The target was a DUF2267 domain-containing protein from Desulfocurvibacter africanus.

Target sequence: MSKISPFEQALINSMDWMREVQEELDLDEQNTYECLRAVLQALRDRLPVAEAATLGGKLPMVVRGIFYGGWTPARSVDVSGEDFLGDVANMLQNADGLEADPEQVARSVLRVLGRRLPKPDLDLIAEASPAMIRELLAA

Starting nanobody, numbered sequentially along the chain: QVQLQESGGGLVQPGGSLRLSCAASGFTISKHYMRWYRQAPGEEREFVAFITSSTGYTNYADSVKGRFTISRDNGKNTLYLQMNSLKPEDTAVYFCVANLGITTLSWGQGTQVTVSS

Backbone model:
Amino acid sequence: MSKISPFEQALINSMDWMREVQEELDLDEQNTYECLRAVLQALRDRLPVAEAATLGGKLPMVVRGIFYGGWTPARSVDVSGEDFLGDVANMLQNADGLEADPEQVARSVLRVLGRRLPKPDLDLIAEASPAMIRELLAA
Amino acid sequence: QVQLQESGGGLVQPGGSLRLSCAASGFTISKHYMRWYRQAPGEEREFVAFITSSTGYTNYADSVKGRFTISRDNGKNTLYLQMNSLKPEDTAVYFCVANLGITTLSWGQGTQVTVSS
């Protein structure tokens, strides 16, 4: 009999999320990681700080670390919601020139997010999101 | 057989306009991520513009924003790049690029644009 430590459980939970994203994208692990990071971080930068922190608290621990990575929370500094797919594309390009369709990448990651978040949390994030992201979350 | 055929390049004076076309065969452009890249002599290929597969969201390199417009005509299965207020710095071979899968690319042969007085 083995008892899974909190660290092992955190890894398992995060790997389950990443595996589901990988199945959606049909990419290798490294490229899946880059897609997940690009979408989560572009979303993070377009949420008010309180809602971004709330979302982070609902993510598995390692995915949460990715979501928070490099974050400089801005005080009311707006990043245009209309540039969301552009930022995803740019981040994928900076990850060894991954030339994936940013819309397909965003839809896949956000679909997994939508399946994994409880409805009230998903609604909170959608309402706080720019229209483009809200539409992608509803799909 | 997938093919991308660029046309519409040529010589134009500074401040002028050109419209590039990229005729696609073997697939339907309205369902694919499409891009324009350019390459000046001795330079690496440079991103110019993209249009996404479903929503048709468009984005541009900073150097062309406000001057260039990417669009498509689904009835003609053709991608366009409207190039206005052309500058000598825009001189390059312009390439049409399609994503046939999430990372599978098809490139056109390129069309030369030369901006010179």
């Amino acid at each position: 009999m083995s008892k899974i430590s909190p660290f092992e459980q955190a890894l398992i939970n995060s790997m389950d999320w990443m595996r589901e994203v990988q199945e959606e994208l049909d990419l290798d692990e490294q490229n899946t990681y880059e897609c997940l990071r690009a979408v989560l971080q572009a979303l993070r930068d377009r949420l008010p700080v309180a809602e971004a922190a709330t979302l982070g608290g609902k993510l598995p621990m390692v995915v949460r670390g990715i979501f928070y990575g490099g974050w400089t929370p801005a005080r009311s500094v707006d990043v245009s919601g209309e540039d969301f797919l552009g930022d995803v594309a740019n981040m994928l390009q900076n990850a060894d020139g991954l030339e994936a369709d940013p819309e397909q990448v965003a839809r896949s990651v956000l679909r997994v997010l939508g399946r994994r978040l409880p409805k009230p949390d998903l609604d909170l994030i959608a309402e706080a999101s720019p229209a483009m992201i809200r539409e992608l979350l509803a799909a | 057989q997938v093919q991308l055929q660029e046309s519409g390049g040529g010589l134009v004076q500074p401040g002028g306009s050109l419209r590039l076309s990229c005729a696609a065969s073997g697939f339907t452009i309205s369902k694919h991520y499409m891009r324009w890249y350019r390459q000046a002599p001795g330079e690496e290929r440079e991103f110019v513009a993209f249009i996404t597969s479903s929503t048709g969201y468009t984005n541009y390199a900073d150097s062309v924003k406000g001057r260039f417009t990417i669009s498509r005509d689904n009835g003609k299965n053709t991608l366009y790049l409207q190039m206005n207020s052309l500058k000598p710095e825009d001189t390059a071979v312009y390439f049409c690029v399609a994503n046939l899968g999430i990372t599978t690319l098809s490139w056109g042969q390129g069309t030369q644009v030369t901006v010179s007085s």

All structures and binding effects described here were computed, and none is an experimental measurement.

The first design combined R35L+G56R+N99Q. In the nanobody, R35 formed a salt bridge with target E99, N99 hydrogen-bonded to that glutamate's backbone, and G56 grazed target E103. The combination was predicted to weaken binding greatly. No reliable pose emerged, perhaps because two substitutions disturbed the hold on target E99 at once.

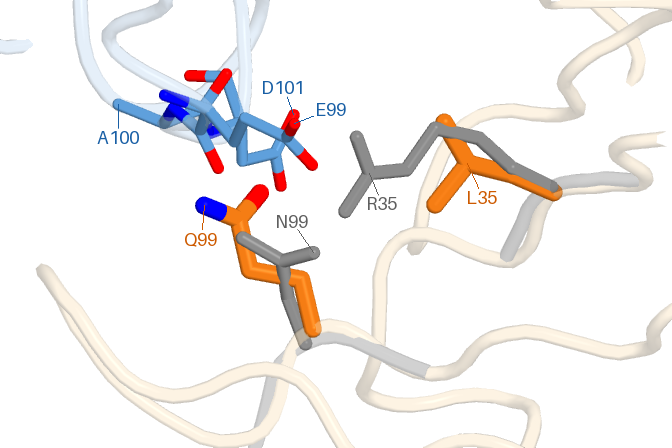
N99Q and R35L overlaid on the parent's pose near target E99, A100 and D101, with old side chains gray, new ones orange and target residues blue. Here and below, any dashes link polar atoms that lie close in one sampled model; the discussion ignores those that don't recur across predictions.

Y33R replaced the CDR1 tyrosine that lay against target A100, D101 and P102. Predicted binding fell sharply, and the complex became uncertain. Arginine might seem a good partner for an aspartate, but this patch probably needed the flat ring more than a charge.

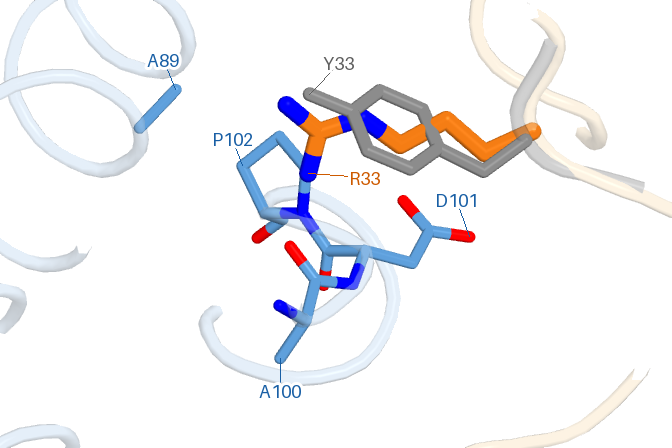
Y33R overlaid on the parent's pose beside target A100, D101 and P102.

F50Y+S53L+Y57F altered CDR2. F50 rested on target G86, A89 and P102, and S53 hydrogen-bonded to target D101. Y57 touched target E82, L85 and M132 and bonded to the E82 backbone. Much weaker binding was predicted, without a dependable pose. Removing the hydroxyls at 53 and 57, or adding one at 50, could have been responsible.

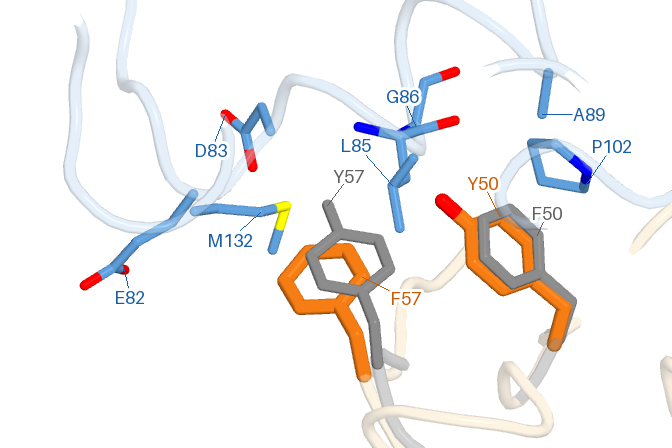
Y57F and F50Y overlaid on the parent's pose near target E82, L85, G86 and A89.

Y33A+T52S+Y57R changed both of those tyrosines and a threonine that hydrogen-bonded to target E103. This too was predicted to weaken binding severely, and the nanobody could not be placed with confidence. Serine kept a hydroxyl, so the lost aromatic surface was the likelier cause.

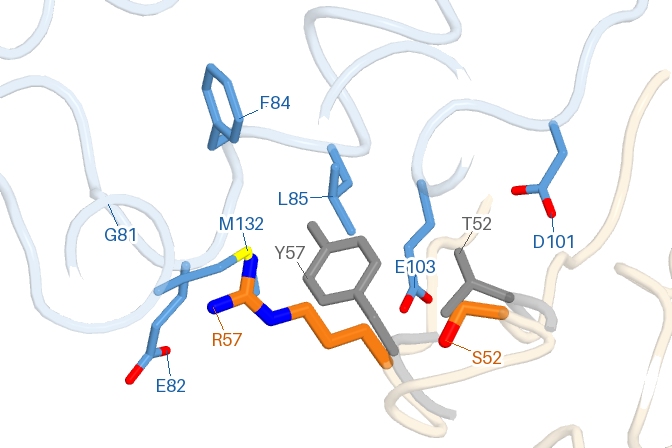
Y57R and T52S overlaid on the parent's pose near target E82, L85, E103 and M132.

Y33V put a small, branched side chain where the ring covered target A100 to P102. The predicted loss of binding was large, with no trustworthy pose. Hydrophobicity alone apparently could not replace the tyrosine's reach and shape.

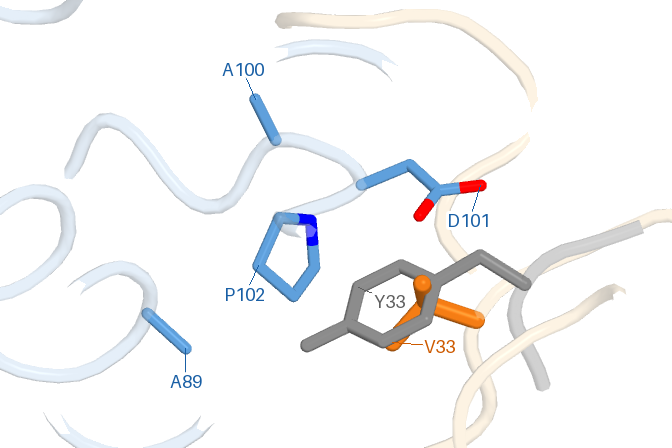
Y33V beside target A100, D101 and P102.

Next came Y33L+T55H+I102H. Besides Y33 on the target loop, this involved T55, hydrogen-bonded to target E103, and CDR3 residue I102, nestled against target L25, L27 and A100. The design was predicted to weaken binding. H55 preserved the E103 bonds and H102 bonded to the target backbone at L25, E99 and A100, but L33 no longer reached target A100. The new polar contacts may not have repaid the reduced nonpolar packing.

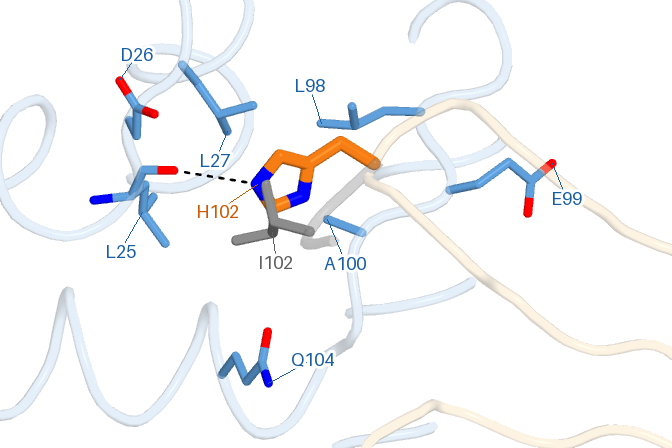
I102H among target L25, L27, E99 and A100.

R35N changed only the arginine paired with target E99. It was predicted to weaken binding drastically and left the pose unresolved. Asparagine is short and neutral, which suggested that this parent depended on a positive charge reaching the glutamate.

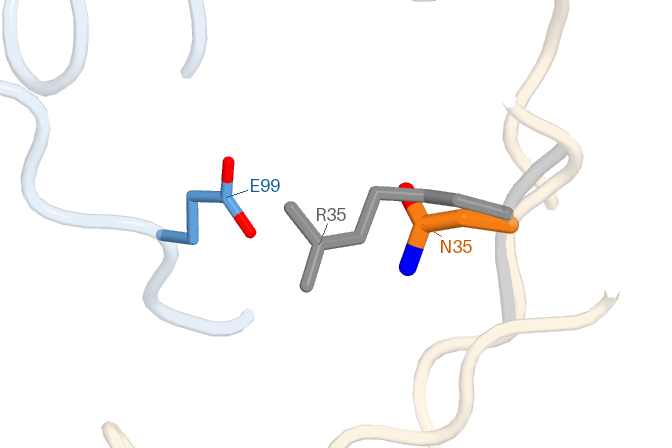
R35N near target E99.

Y33L+S53V+N59G replaced the ring over target A100 to P102, the serine bonded to target D101 and an asparagine that brushed target G86. Binding was expected to be far weaker, and no convincing complex formed. L33 had been compatible with a pose earlier, so the other substitutions probably contributed here.

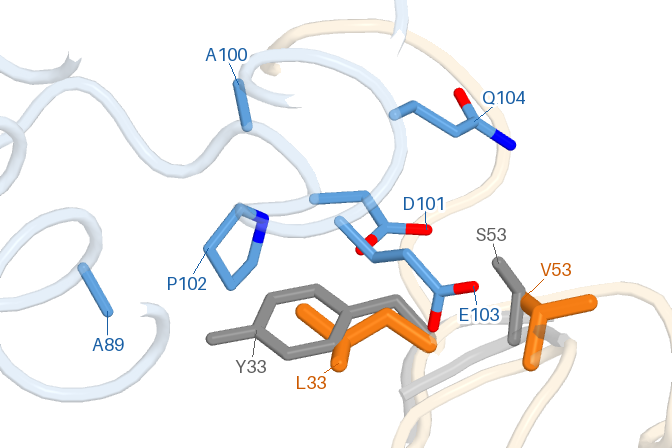
Y33L and S53V overlaid on the parent's pose along target A100 to Q104.

In S53L+G56D+L105W, the original residues had bonded to target D101, skimmed target E103 and leaned on target E99, respectively. The prediction was a steep drop in binding, again with an uncertain pose. Adding two greasy side chains and a negative charge plausibly suited this acidic stretch poorly.

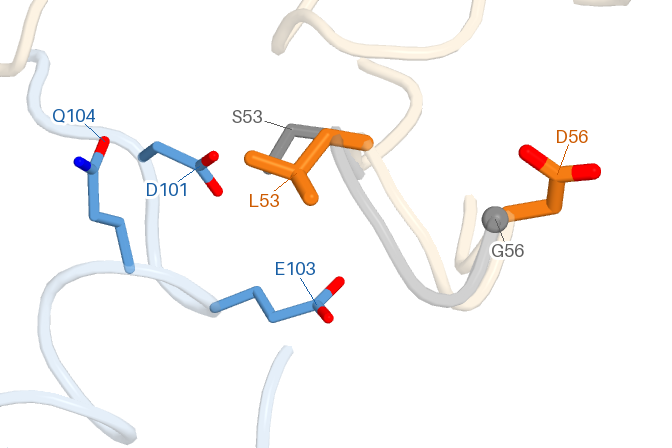
S53L and G56D near target D101, E103 and Q104.

I102W enlarged the residue that sat against target L25, L27 and A100. The substitution was predicted to weaken binding. Tryptophan kept those contacts, added target Q104 and V105 and bonded to the target L25 backbone, while nanobody L105 lost touch with target E99. The bulk may have displaced CDR3, so a broader local contact brought no net gain.

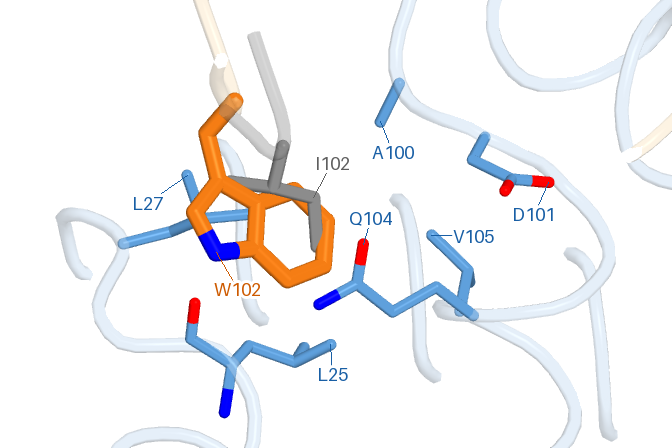
I102W among target L25, L27, A100, Q104 and V105.

R35H+T55R+N59Q exchanged the partners of target E99 and E103, along with the asparagine near target G86. Modelled binding was far weaker, and the pose was unreliable. Histidine, shorter than arginine and mostly uncharged, probably could not maintain the salt bridge.

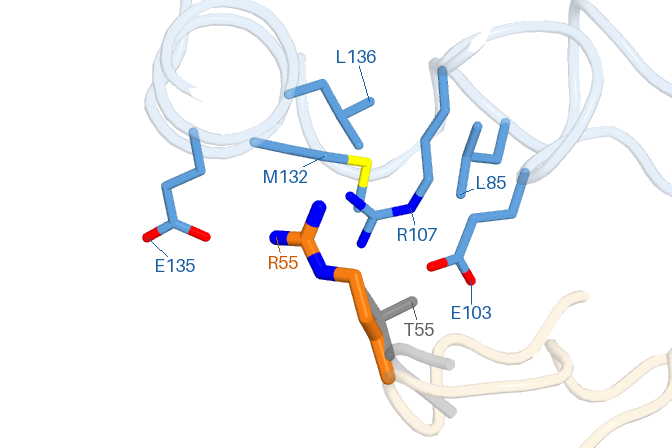
T55R overlaid on the parent's pose near target E103, R107 and M132.

R35V+S53K+N59K removed the arginine at target E99 and put lysines at the positions next to target D101 and G86. A large weakening of binding was predicted, with no settled pose. Positive charge elsewhere did not seem to make up for the lost ion pair.

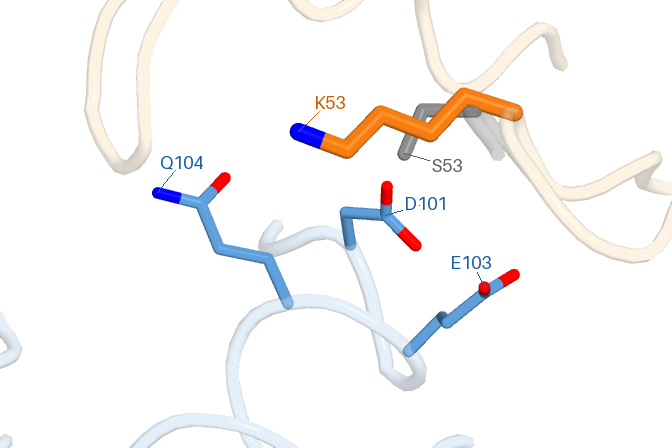
S53K near target D101, E103 and Q104.

F50H+S54Y+Y57R replaced the CDR2 rings lying along the target helix around L85, plus a serine in marginal contact with target E103 and R107. Predicted binding was essentially unchanged, and the parent was retained. H50 made only glancing contacts and R57 kept just target M132, but Y54 lay against target E103 with a backbone hydrogen bond. That gain may have offset the losses.

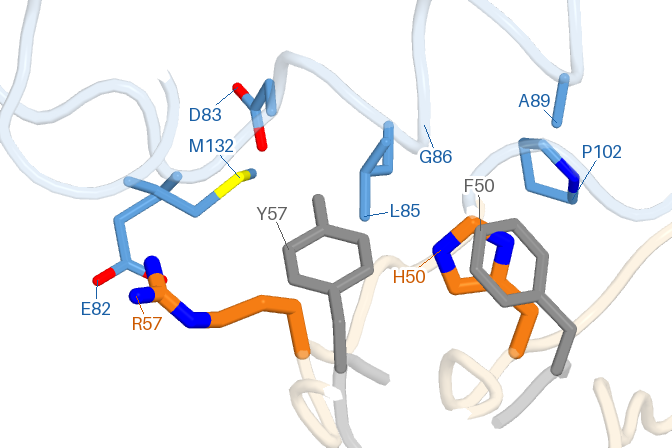
Y57R and F50H near target E82, L85, A89 and M132.

L105K replaced the CDR3 leucine that leaned on target E99. It was predicted to strengthen binding, and the design became the parent. K105 formed a salt bridge with the glutamate, and framework Y37 gained a hydrogen bond to it. Lysine probably succeeded by giving the carboxylate a complementary charge where leucine had offered only hydrocarbon.

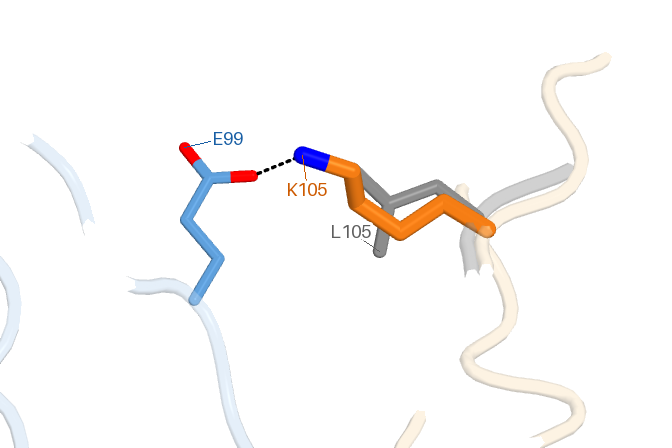
L105K beside target E99.

T52I+N99L+T104D was built on that parent. T52 touched target P102 and hydrogen-bonded to target E103, N99 bonded to the target E99 backbone, and T104 had no persistent contact. Predicted binding strengthened again, and all three were carried forward. I52 settled against target L85 and P102, L99 made only light contact, and D104 stayed clear of the target. Nanobody R35 traded its salt bridge for a hydrogen bond to target Q93, which framework F47 now also touched, and S53 let go of target D101. Better nonpolar packing at 52 was a plausible explanation, though it was not tested alone.

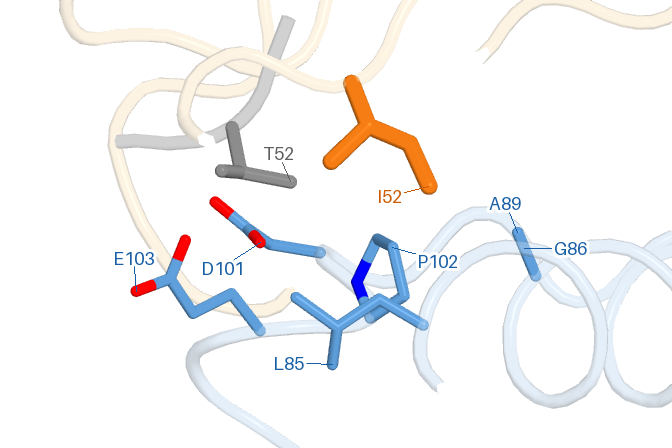
T52I among target L85, A89, P102 and E103.

Y33W+S53Y+I102H enlarged the ring over target A100 to P102 and the serine now just grazing target E103. It also replaced I102, which here touched target L25 and Q104 and paired backbones with target D101. The set was predicted to weaken binding markedly. Y53 bonded to target D101 and H102 to the backbone of target L25 and D26, but W33 retained only target P102, and nanobody Y37 left target E99. The larger rings may have pushed the target loop out of its seat.

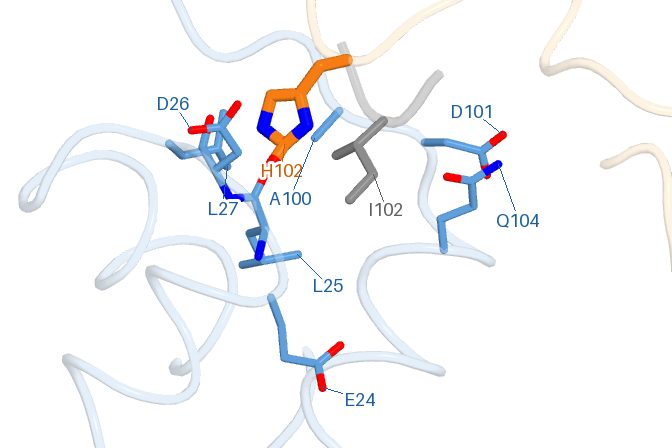
I102H near target L25, D26 and L27.

K31S+S53G+L100F involved residues with little direct role: only S53 approached the target, at E103. Stronger binding was predicted, making this the new parent. None of the new residues contacted the target steadily, although nanobody T55 gained a hydrogen bond to target D83. The contacts did not really explain the gain, which may have come from altered loop conformations.

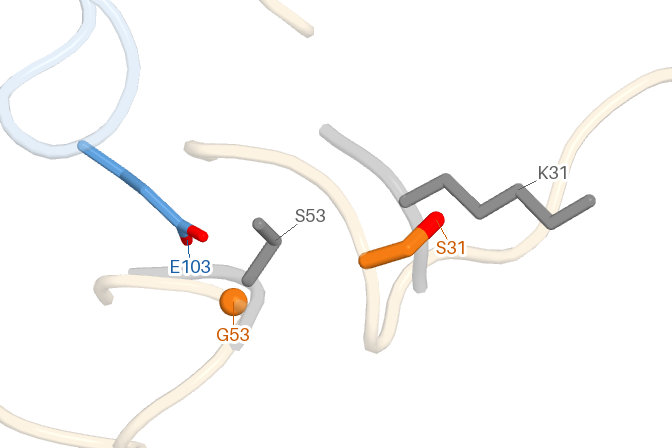
S53G and K31S, with target E103.

Y33F+G101R+T103F removed the hydroxyl from the ring on target A100 to P102, and changed a glycine skimming target D101 and Q104 and a threonine resting on target A100. Binding was predicted to weaken substantially. F33 kept the tyrosine's contacts, R101 made no salt bridge, and F103 spread over target L27 and L98 to A100, while the T55 bond to target D83 disappeared. Crowding in CDR3 or the missing hydroxyl may have been at fault, but the contacts did not decide between them.

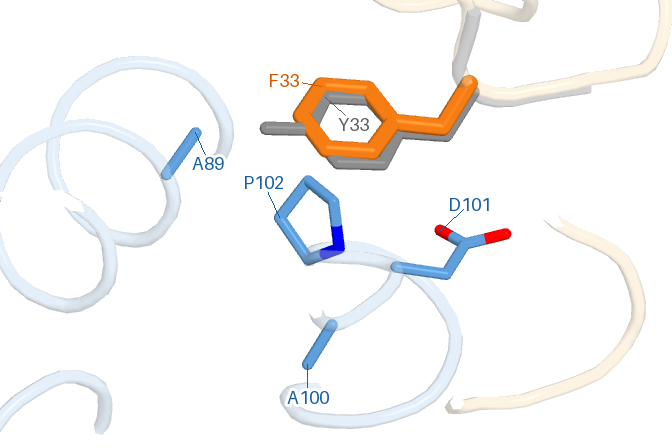
Y33F beside target A100, D101 and P102.

The best design overall carried K31S+T52I+S53G+N99L+L100F+T104D+L105K. It had a confidently modelled interface and was predicted to bind far more strongly than the starting nanobody.

Final sequence: QVQLQESGGGLVQPGGSLRLSCAASGFTISSHYMRWYRQAPGEEREFVAFIIGSTGYTNYADSVKGRFTISRDNGKNTLYLQMNSLKPEDTAVYFCVALFGITDKSWGQGTQVTVSS

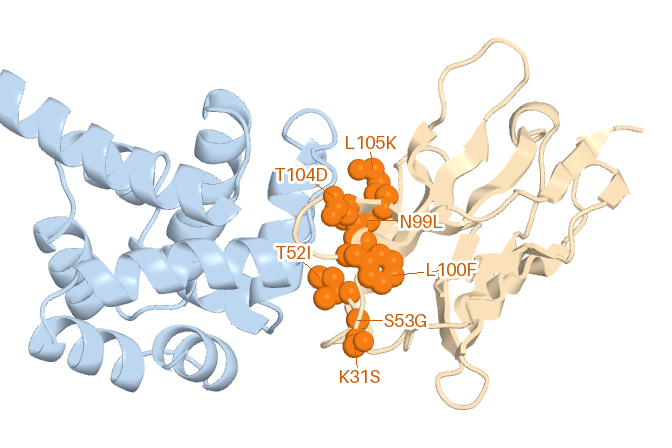
The final complex, with the target pale blue, the nanobody pale orange and the substituted side chains as orange spheres.

The predictions favored a binder that gripped the target's E99 to E103 loop with both charge and shape. Target E99 wanted well-placed positive partners, finally K105 and framework R45, with a hydrogen bond from Y37. Arginine was best kept at nanobody position 35, even though it ended up bonded to target Q93. Over target A100 to P102, the preferred residue was Y33, and every design that replaced it fared worse.

Around that core, the models favored medium-sized aliphatic side chains: I52 against target L85 and P102, L99 against target A100 and D101, and I102 against target Q104 and V105. F50 and Y57 covered the target helix near G86 and A89, although one design replaced both without net cost. Hydrogen bonds lined the rim, from S54 to target E103, T55 to target D83, and Y57 and N59 to target N90.

The predictions argued against tryptophan at nanobody position 102 and, less directly, against histidine there or anything larger than serine at 53, both tried only in combinations. They also discouraged adding positive charge merely because the target surface was acidic, or assuming that more contacts meant a better fit.